The target was bacterial dihydroneopterin aldolase.

Target sequence: MTPTISIVDLQLLCHIGVPATERAQPQKLLCTAIVPVPNLKKAAQTDNLTHTLNYFNLSQLLRRTAQAKERKLIETLAADLAHAALQQFPIPWIEIEIKKFILPKTRHVSLQARFLRPKSKSHRR

Starting minibinder sequence: MIEIIYRIITEDEEIFKKAVEEFLERQKSYKAEIIEVAISVKDGIYRASVYLKSKNFPGSLLN

Predicted structure:
Amino acid sequence: MTPTISIVDLQLLCHIGVPATERAQPQKLLCTAIVPVPNLKKAAQTDNLTHTLNYFNLSQLLRRTAQAKERKLIETLAADLAHAALQQFPIPWIEIEIKKFILPKTRHVSLQARFLRPKSKSHRR
Amino acid sequence: MIEIIYRIITEDEEIFKKAVEEFLERQKSYKAEIIEVAISVKDGIYRASVYLKSKNFPGSLLN
């Protein structure tokens, strides 16, 4: 089992939806992001932040990316969040779940996917 | 290859049917592979999980 860090139910304020009237108002969506923890044993042995993921900075990137533009689909939002994270953090993958709450009498609609780093280069260690 | 899970949980049967049908039709237009559609109804709550595989995630499938 590969150890991971999770940011669970991060609040995103999004202008999102297929109808333009829905996109005009910000919606609260919840994002869960899961990433692998590089060198967990080394980080634990040294108690050093430089060996672990800075999840505070990741959460801020996700919030900024969500607010940066309007979107129609949660599929696009999830892809944009993952692309931004993979570009700015040295992680081989990120799993994104988006929960959307606009439908009446509905607990949520959600989309979950794991995104791999887009370049096919392998890192040997 | 990207594995995608779409879920809906609702108390409204009409909303449930419409949301699932619209999602599946959208995935057909993207030529995504639908692997499984799991539906359950318990205590008036409708749940669906749609498991998909796609070589190109939605950003490359938008037209």

All structures and outcomes here were computed, not measured in an experiment.

## Step 1: E3M

For E3M, the model expected binding to fall sharply. E3, in the binder's first strand, had only grazed target Q112, A113 and R114, and with methionine there the binder could not be placed reliably on the target. Such faint contacts did not explain so large a loss. The starting design remained the parent, the design on which the next edit was made.

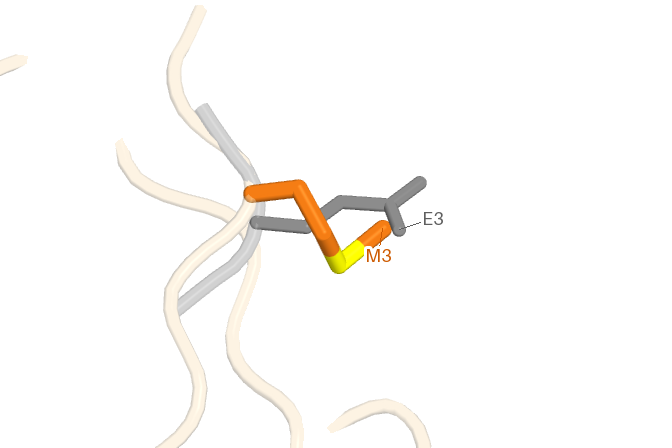
E3M, with no target residue near enough to draw; close-ups show the old side chain in gray, the new one in orange and any target residues in blue. Only one of the repeated predictions is pictured each time, with dashes for its possible hydrogen bonds; the text goes by what most predictions agree on, which may be fewer bonds.

## Step 2: A19E

What A19E produced was tighter predicted binding. A19, in the binder's first helix, had made no consistent contact with the target, whereas E19 rested against target L103. The gain probably came from reach, since glutamate's methylene groups can meet a leucine that alanine is too short to touch. This variant became the parent.

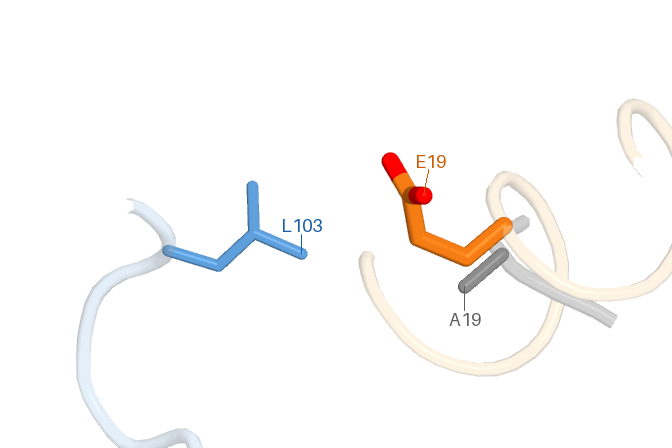
A19E beside target L103.

## Step 3: I2V

Here I2V kept predicted binding about steady. At the start of the binder's first strand, isoleucine and valine alike only brushed target A113 and R114, so the extra methyl group of isoleucine apparently contributed little. The edit was not carried forward.

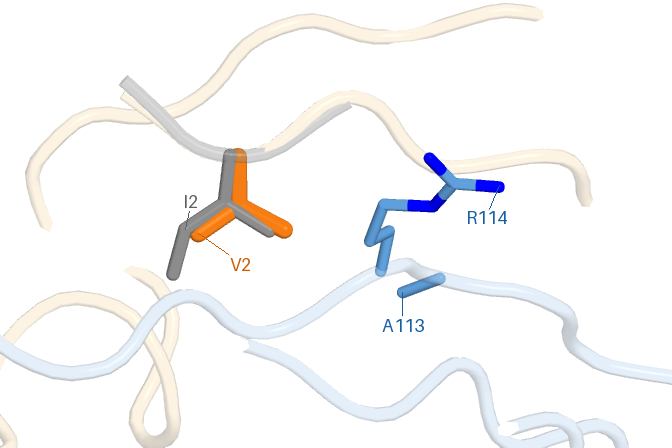
I2V with target A113 and R114.

## Step 4: Q27K

With Q27K in place, the binder was predicted to hold the target more loosely. Q27, in the binder's first helix, had hydrogen-bonded to target E75, but lysine found no lasting partner despite its complementary charge. Binder Y30 came to lie against E75, while binder F23 lost touch with target L111. The geometry of the amide seemed to suit this spot better than a flexible positive charge. The parent kept Q27.

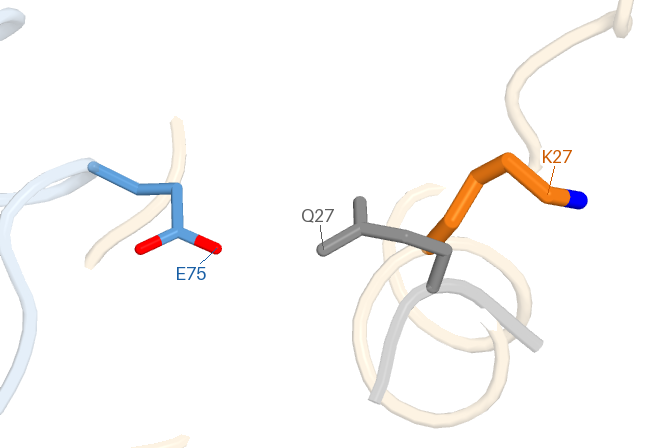
Q27K with target E75.

## Step 5: I4V

Compared with the parent, the binder carrying I4V showed a gain in predicted affinity. In the binder's first strand, I4 had touched target L111 and A113, while V4 touched only L111. Losing a contact did not itself explain the gain, though a smaller side chain that was still hydrophobic and β-branched may have let the strand sit more comfortably. A19E/I4V became the parent.

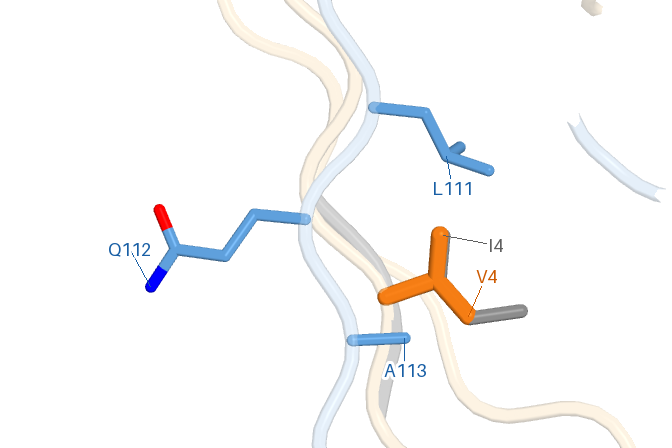
I4V alongside target L111, Q112 and A113.

## Step 6: R7N

If R7N were made, the model suggested, binding would be severely compromised. N7 kept the backbone hydrogen bond from the binder's first strand to target S110 and added a side-chain bond to it. Farther along, however, binder T10 and E11 lost their hydrogen bonds to the backbone of target K105, and binder I15 left target L103. A new salt bridge between binder E11 and target R107 evidently did not compensate. Asparagine, a poor strand former, may have disturbed the pairing downstream. R7 stayed.

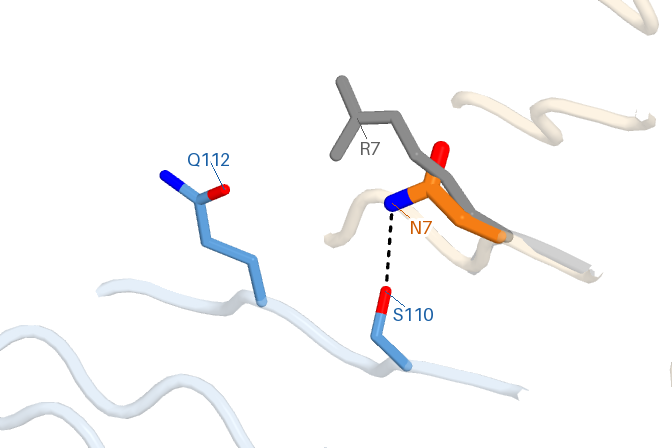
R7N with target S110 and Q112.

## Step 7: F16R

For F16R, the model expected binding to hold. Neither residue at this position in the binder's first helix made a persistent target contact, which probably explained why so different a side chain was tolerated. Binder I8 picked up a contact with target T106 without evident benefit. The parent was unchanged.

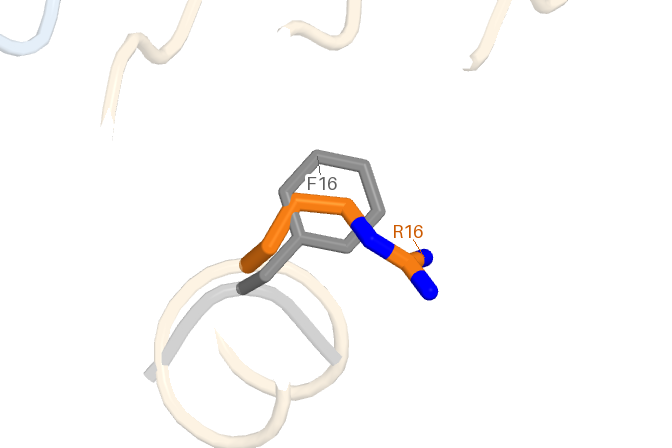
F16R, with no target residue within drawing distance.

## Step 8: F23N

F23N produced weaker predicted binding. From the binder's first helix, the F23 ring had lain against target E75 and L111, and the small, polar asparagine held on to neither. Binder Y6, R26 and Q27 also lost contacts with target V109, L73 and E75, respectively, although binder I8 gained one with target T106. The ring probably helped seat the helix and its neighbours against the target. The parent retained F23.

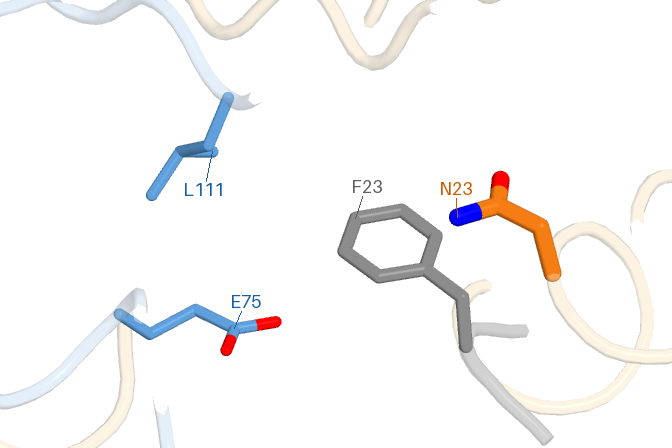
F23N with target E75 and L111.

## Step 9: I9L

Here I9L lowered predicted binding. The backbone of this residue in the binder's first strand still hydrogen-bonded to target R107 and H108, but its side chain moved from R107 to H108. Among other changes, binder Y6 switched from target V109 to E75, and binder I2 and I15 came away from target F115 and L103. Leucine is as hydrophobic as isoleucine, so the loss of β-branching, which favors a strand, was a plausible cause. The edit was dropped.

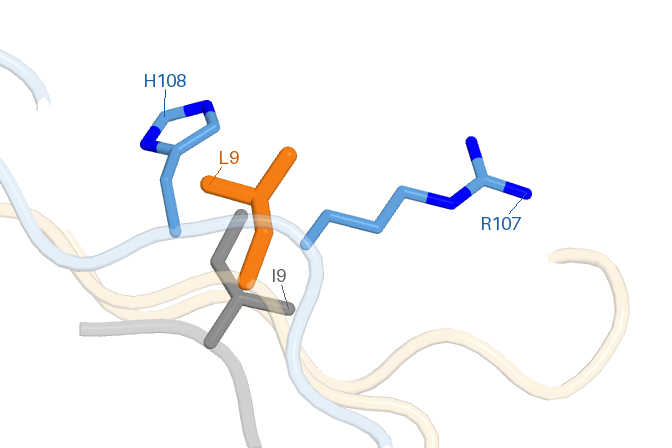
I9L beside target R107 and H108.

## Step 10: R26Y

Once R26Y was introduced, the modelled binder bound the target more loosely. R26, in the binder's first helix, had leaned on target L73 and formed a salt bridge with target E75. Tyrosine made no stable contact, and the binder shifted on the target. Binder Y6 traded target V109 for E75, binder R7 paired with target E97, and binder contacts with target F115 and L103 were lost at I2 and I15. Arginine's long stem and positive tip seemed to suit adjacent nonpolar and acidic residues better than a neutral ring. R26 was kept.

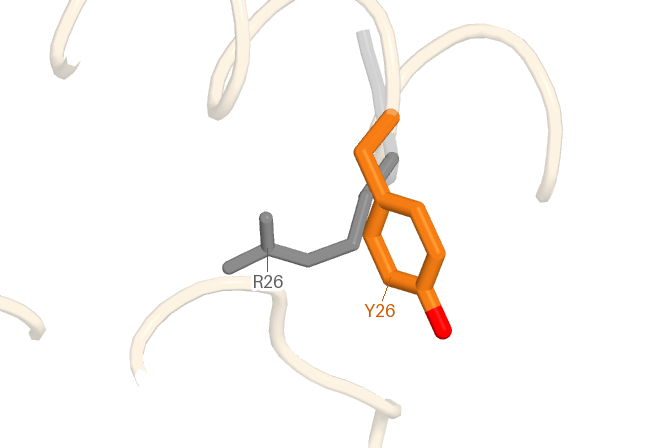
R26Y, with the old binder superimposed on the new pose and no target residue close enough to show.

## Step 11: Y6I

Relative to the parent, the binder carrying Y6I showed a large loss of predicted affinity. Y6, midway along the binder's first strand, had rested on target V109. The variant gave no trustworthy arrangement of the complex, so its contacts could not be read. Isoleucine suits strands well, which suggested that the missing ingredient was tyrosine's ring or hydroxyl. The parent stood.

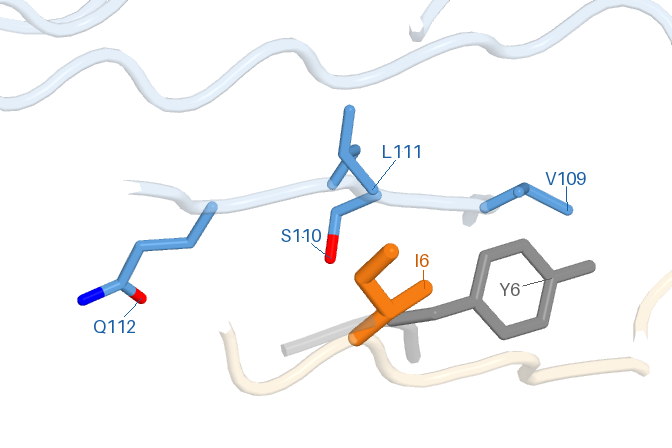
Y6I overlaid on the parent's pose, with target V109, S110, L111 and Q112.

## Step 12: I9W

According to the prediction, making I9W would compromise binding. Like isoleucine, binder W9 lay against target R107 and kept the backbone bonds to R107 and H108. Binder V4 gained target A113, binder P58 lost target E75, and binder R47 no longer sat near the like charge of R107. These mixed changes offered no clear explanation, though a bulky ring may have supported the strand less well than a compact β-branched residue. I9 remained.

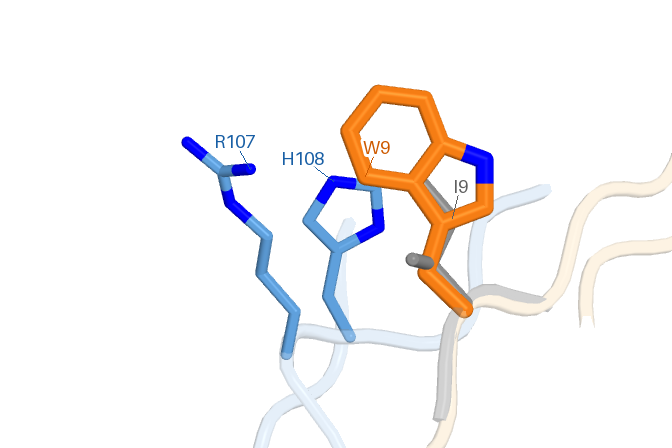
I9W with target R107 and H108.

## Step 13: E11D

For E11D, the model expected binding to fall steeply. E11, in the loop after the binder's first strand, had shared a backbone hydrogen bond with target K105, whereas D11 only skimmed target R107. Binder T10 also lost its bond to K105, and binder I9 lost both its backbone bond and its side-chain contact with R107. New contacts, including binder I8 with target I102 and T10 with R107, did not make up for this. With the charge unchanged, aspartate's shorter reach or different backbone preferences probably unsettled this end of the pairing. The parent kept E11.

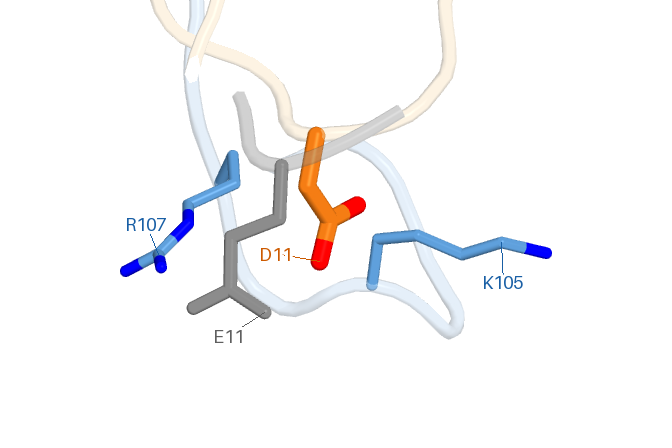
E11D with target K105 and R107.

## Step 14: I5S

What I5S produced was weaker modelled binding. I5, in the binder's first strand, had met target Q112 through both a backbone hydrogen bond and side-chain packing. Serine kept only the hydrogen bond, while neighbouring V4 gained a contact with target A113. Backbone pairing apparently worked better with a larger, strand-favoring side chain covering Q112. The edit was not retained.

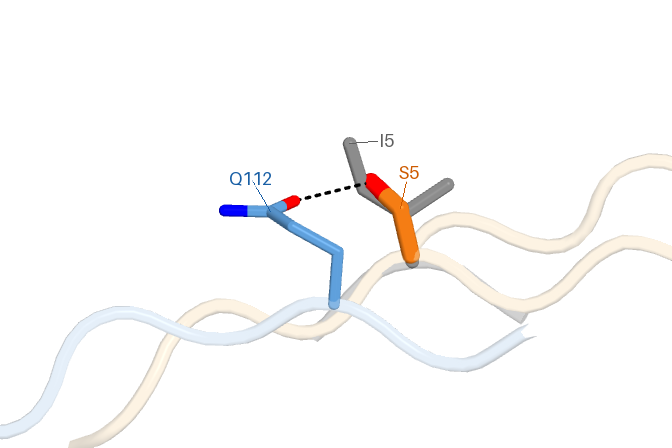
I5S beside target Q112.

## Step 15: I9Y

Here I9Y lowered computed binding. Binder Y9 preserved the backbone bonds to target R107 and H108 and still lay against R107. Elsewhere, binder I5 and P58 lost their packing against target Q112 and E75, while binder D12 reached target K105 and binder R47 drew away from R107. Leucine, tryptophan and tyrosine had now all fallen short, suggesting that isoleucine's shape mattered more than simply touching R107. The parent was unchanged.

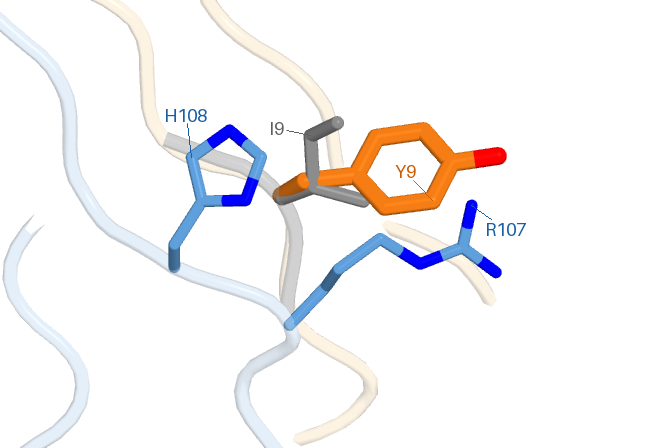
I9Y with target R107 and H108.

## Step 16: V4Q

With V4Q in place, the binder was predicted to bind far more loosely. Binder Q4 touched target A113 in place of L111. Binder F23 also lost L111, and binder I5 no longer packed against target Q112. A longer, polar side chain probably disrupted the hydrophobic cluster around L111, consistent with valine faring better than isoleucine and much better than glutamine. V4 stayed.

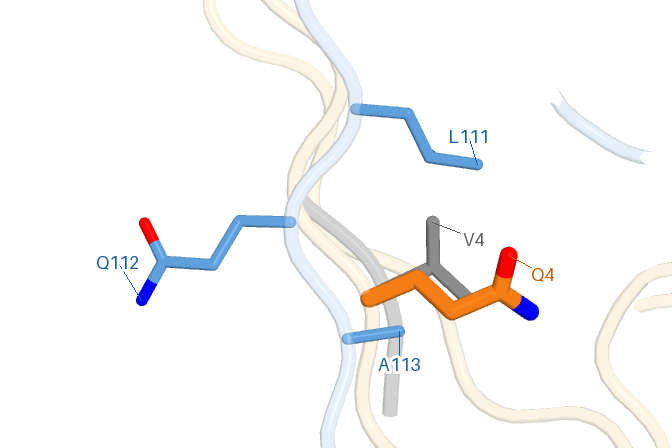
V4Q alongside target L111, Q112 and A113.

## The resulting design

The best design overall was A19E/I4V. It was predicted to bind far better than the starting design, and its interface was modelled with confidence.

Final sequence: MIEVIYRIITEDEEIFKKEVEEFLERQKSYKAEIIEVAISVKDGIYRASVYLKSKNFPGSLLN

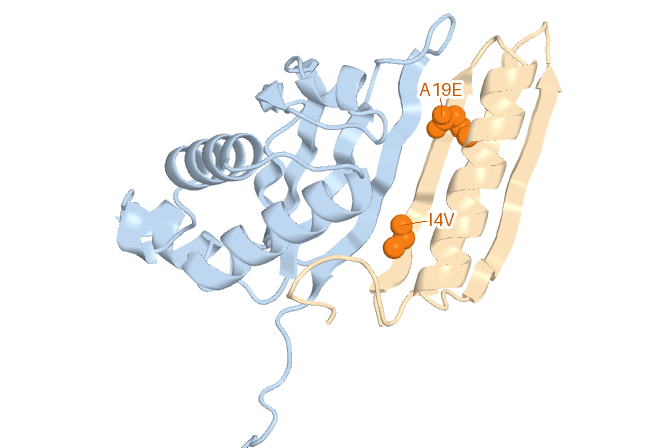
The whole final complex, with the target in pale blue, the binder in pale orange and the changed side chains, V4 and E19, as orange spheres.

## What the target wanted

The predictions favored a binder strand paired with target R107 to Q112 through the backbones of binder I5, R7 and I9, with binder T10 and E11 securing its end at target K105. Side chains mattered even where the backbone made the bond. Among the residues tried, the binder fared best with a small hydrophobic valine at 4 against target L111, β-branched isoleucines at 5 and 9, an aromatic tyrosine at 6 against target V109, and the longer arginine and glutamate at 7 and 11. Glutamate was also preferred to methionine at 3, for no visible reason.

On the binder's first helix, the predictions favored enough length at 19 to reach target L103, a hydrophobic ring at 23 over target L111, and a positive R26 and an amide-bearing Q27 to engage target E75. Binder F57, P58 and L61 added loop contacts that went untested, while positions 2 and 16 each tolerated the edit tried.

The predictions argued against polar residues at binder positions 4, 5 and 23, leucine or aromatic rings at 9, shorter side chains at 7 and 11, and giving up the ring at 6 or the polar contacts with target E75. Even edits that preserved charge or hydrophobicity could cost predicted affinity when they changed shape along the paired strand or just beyond it.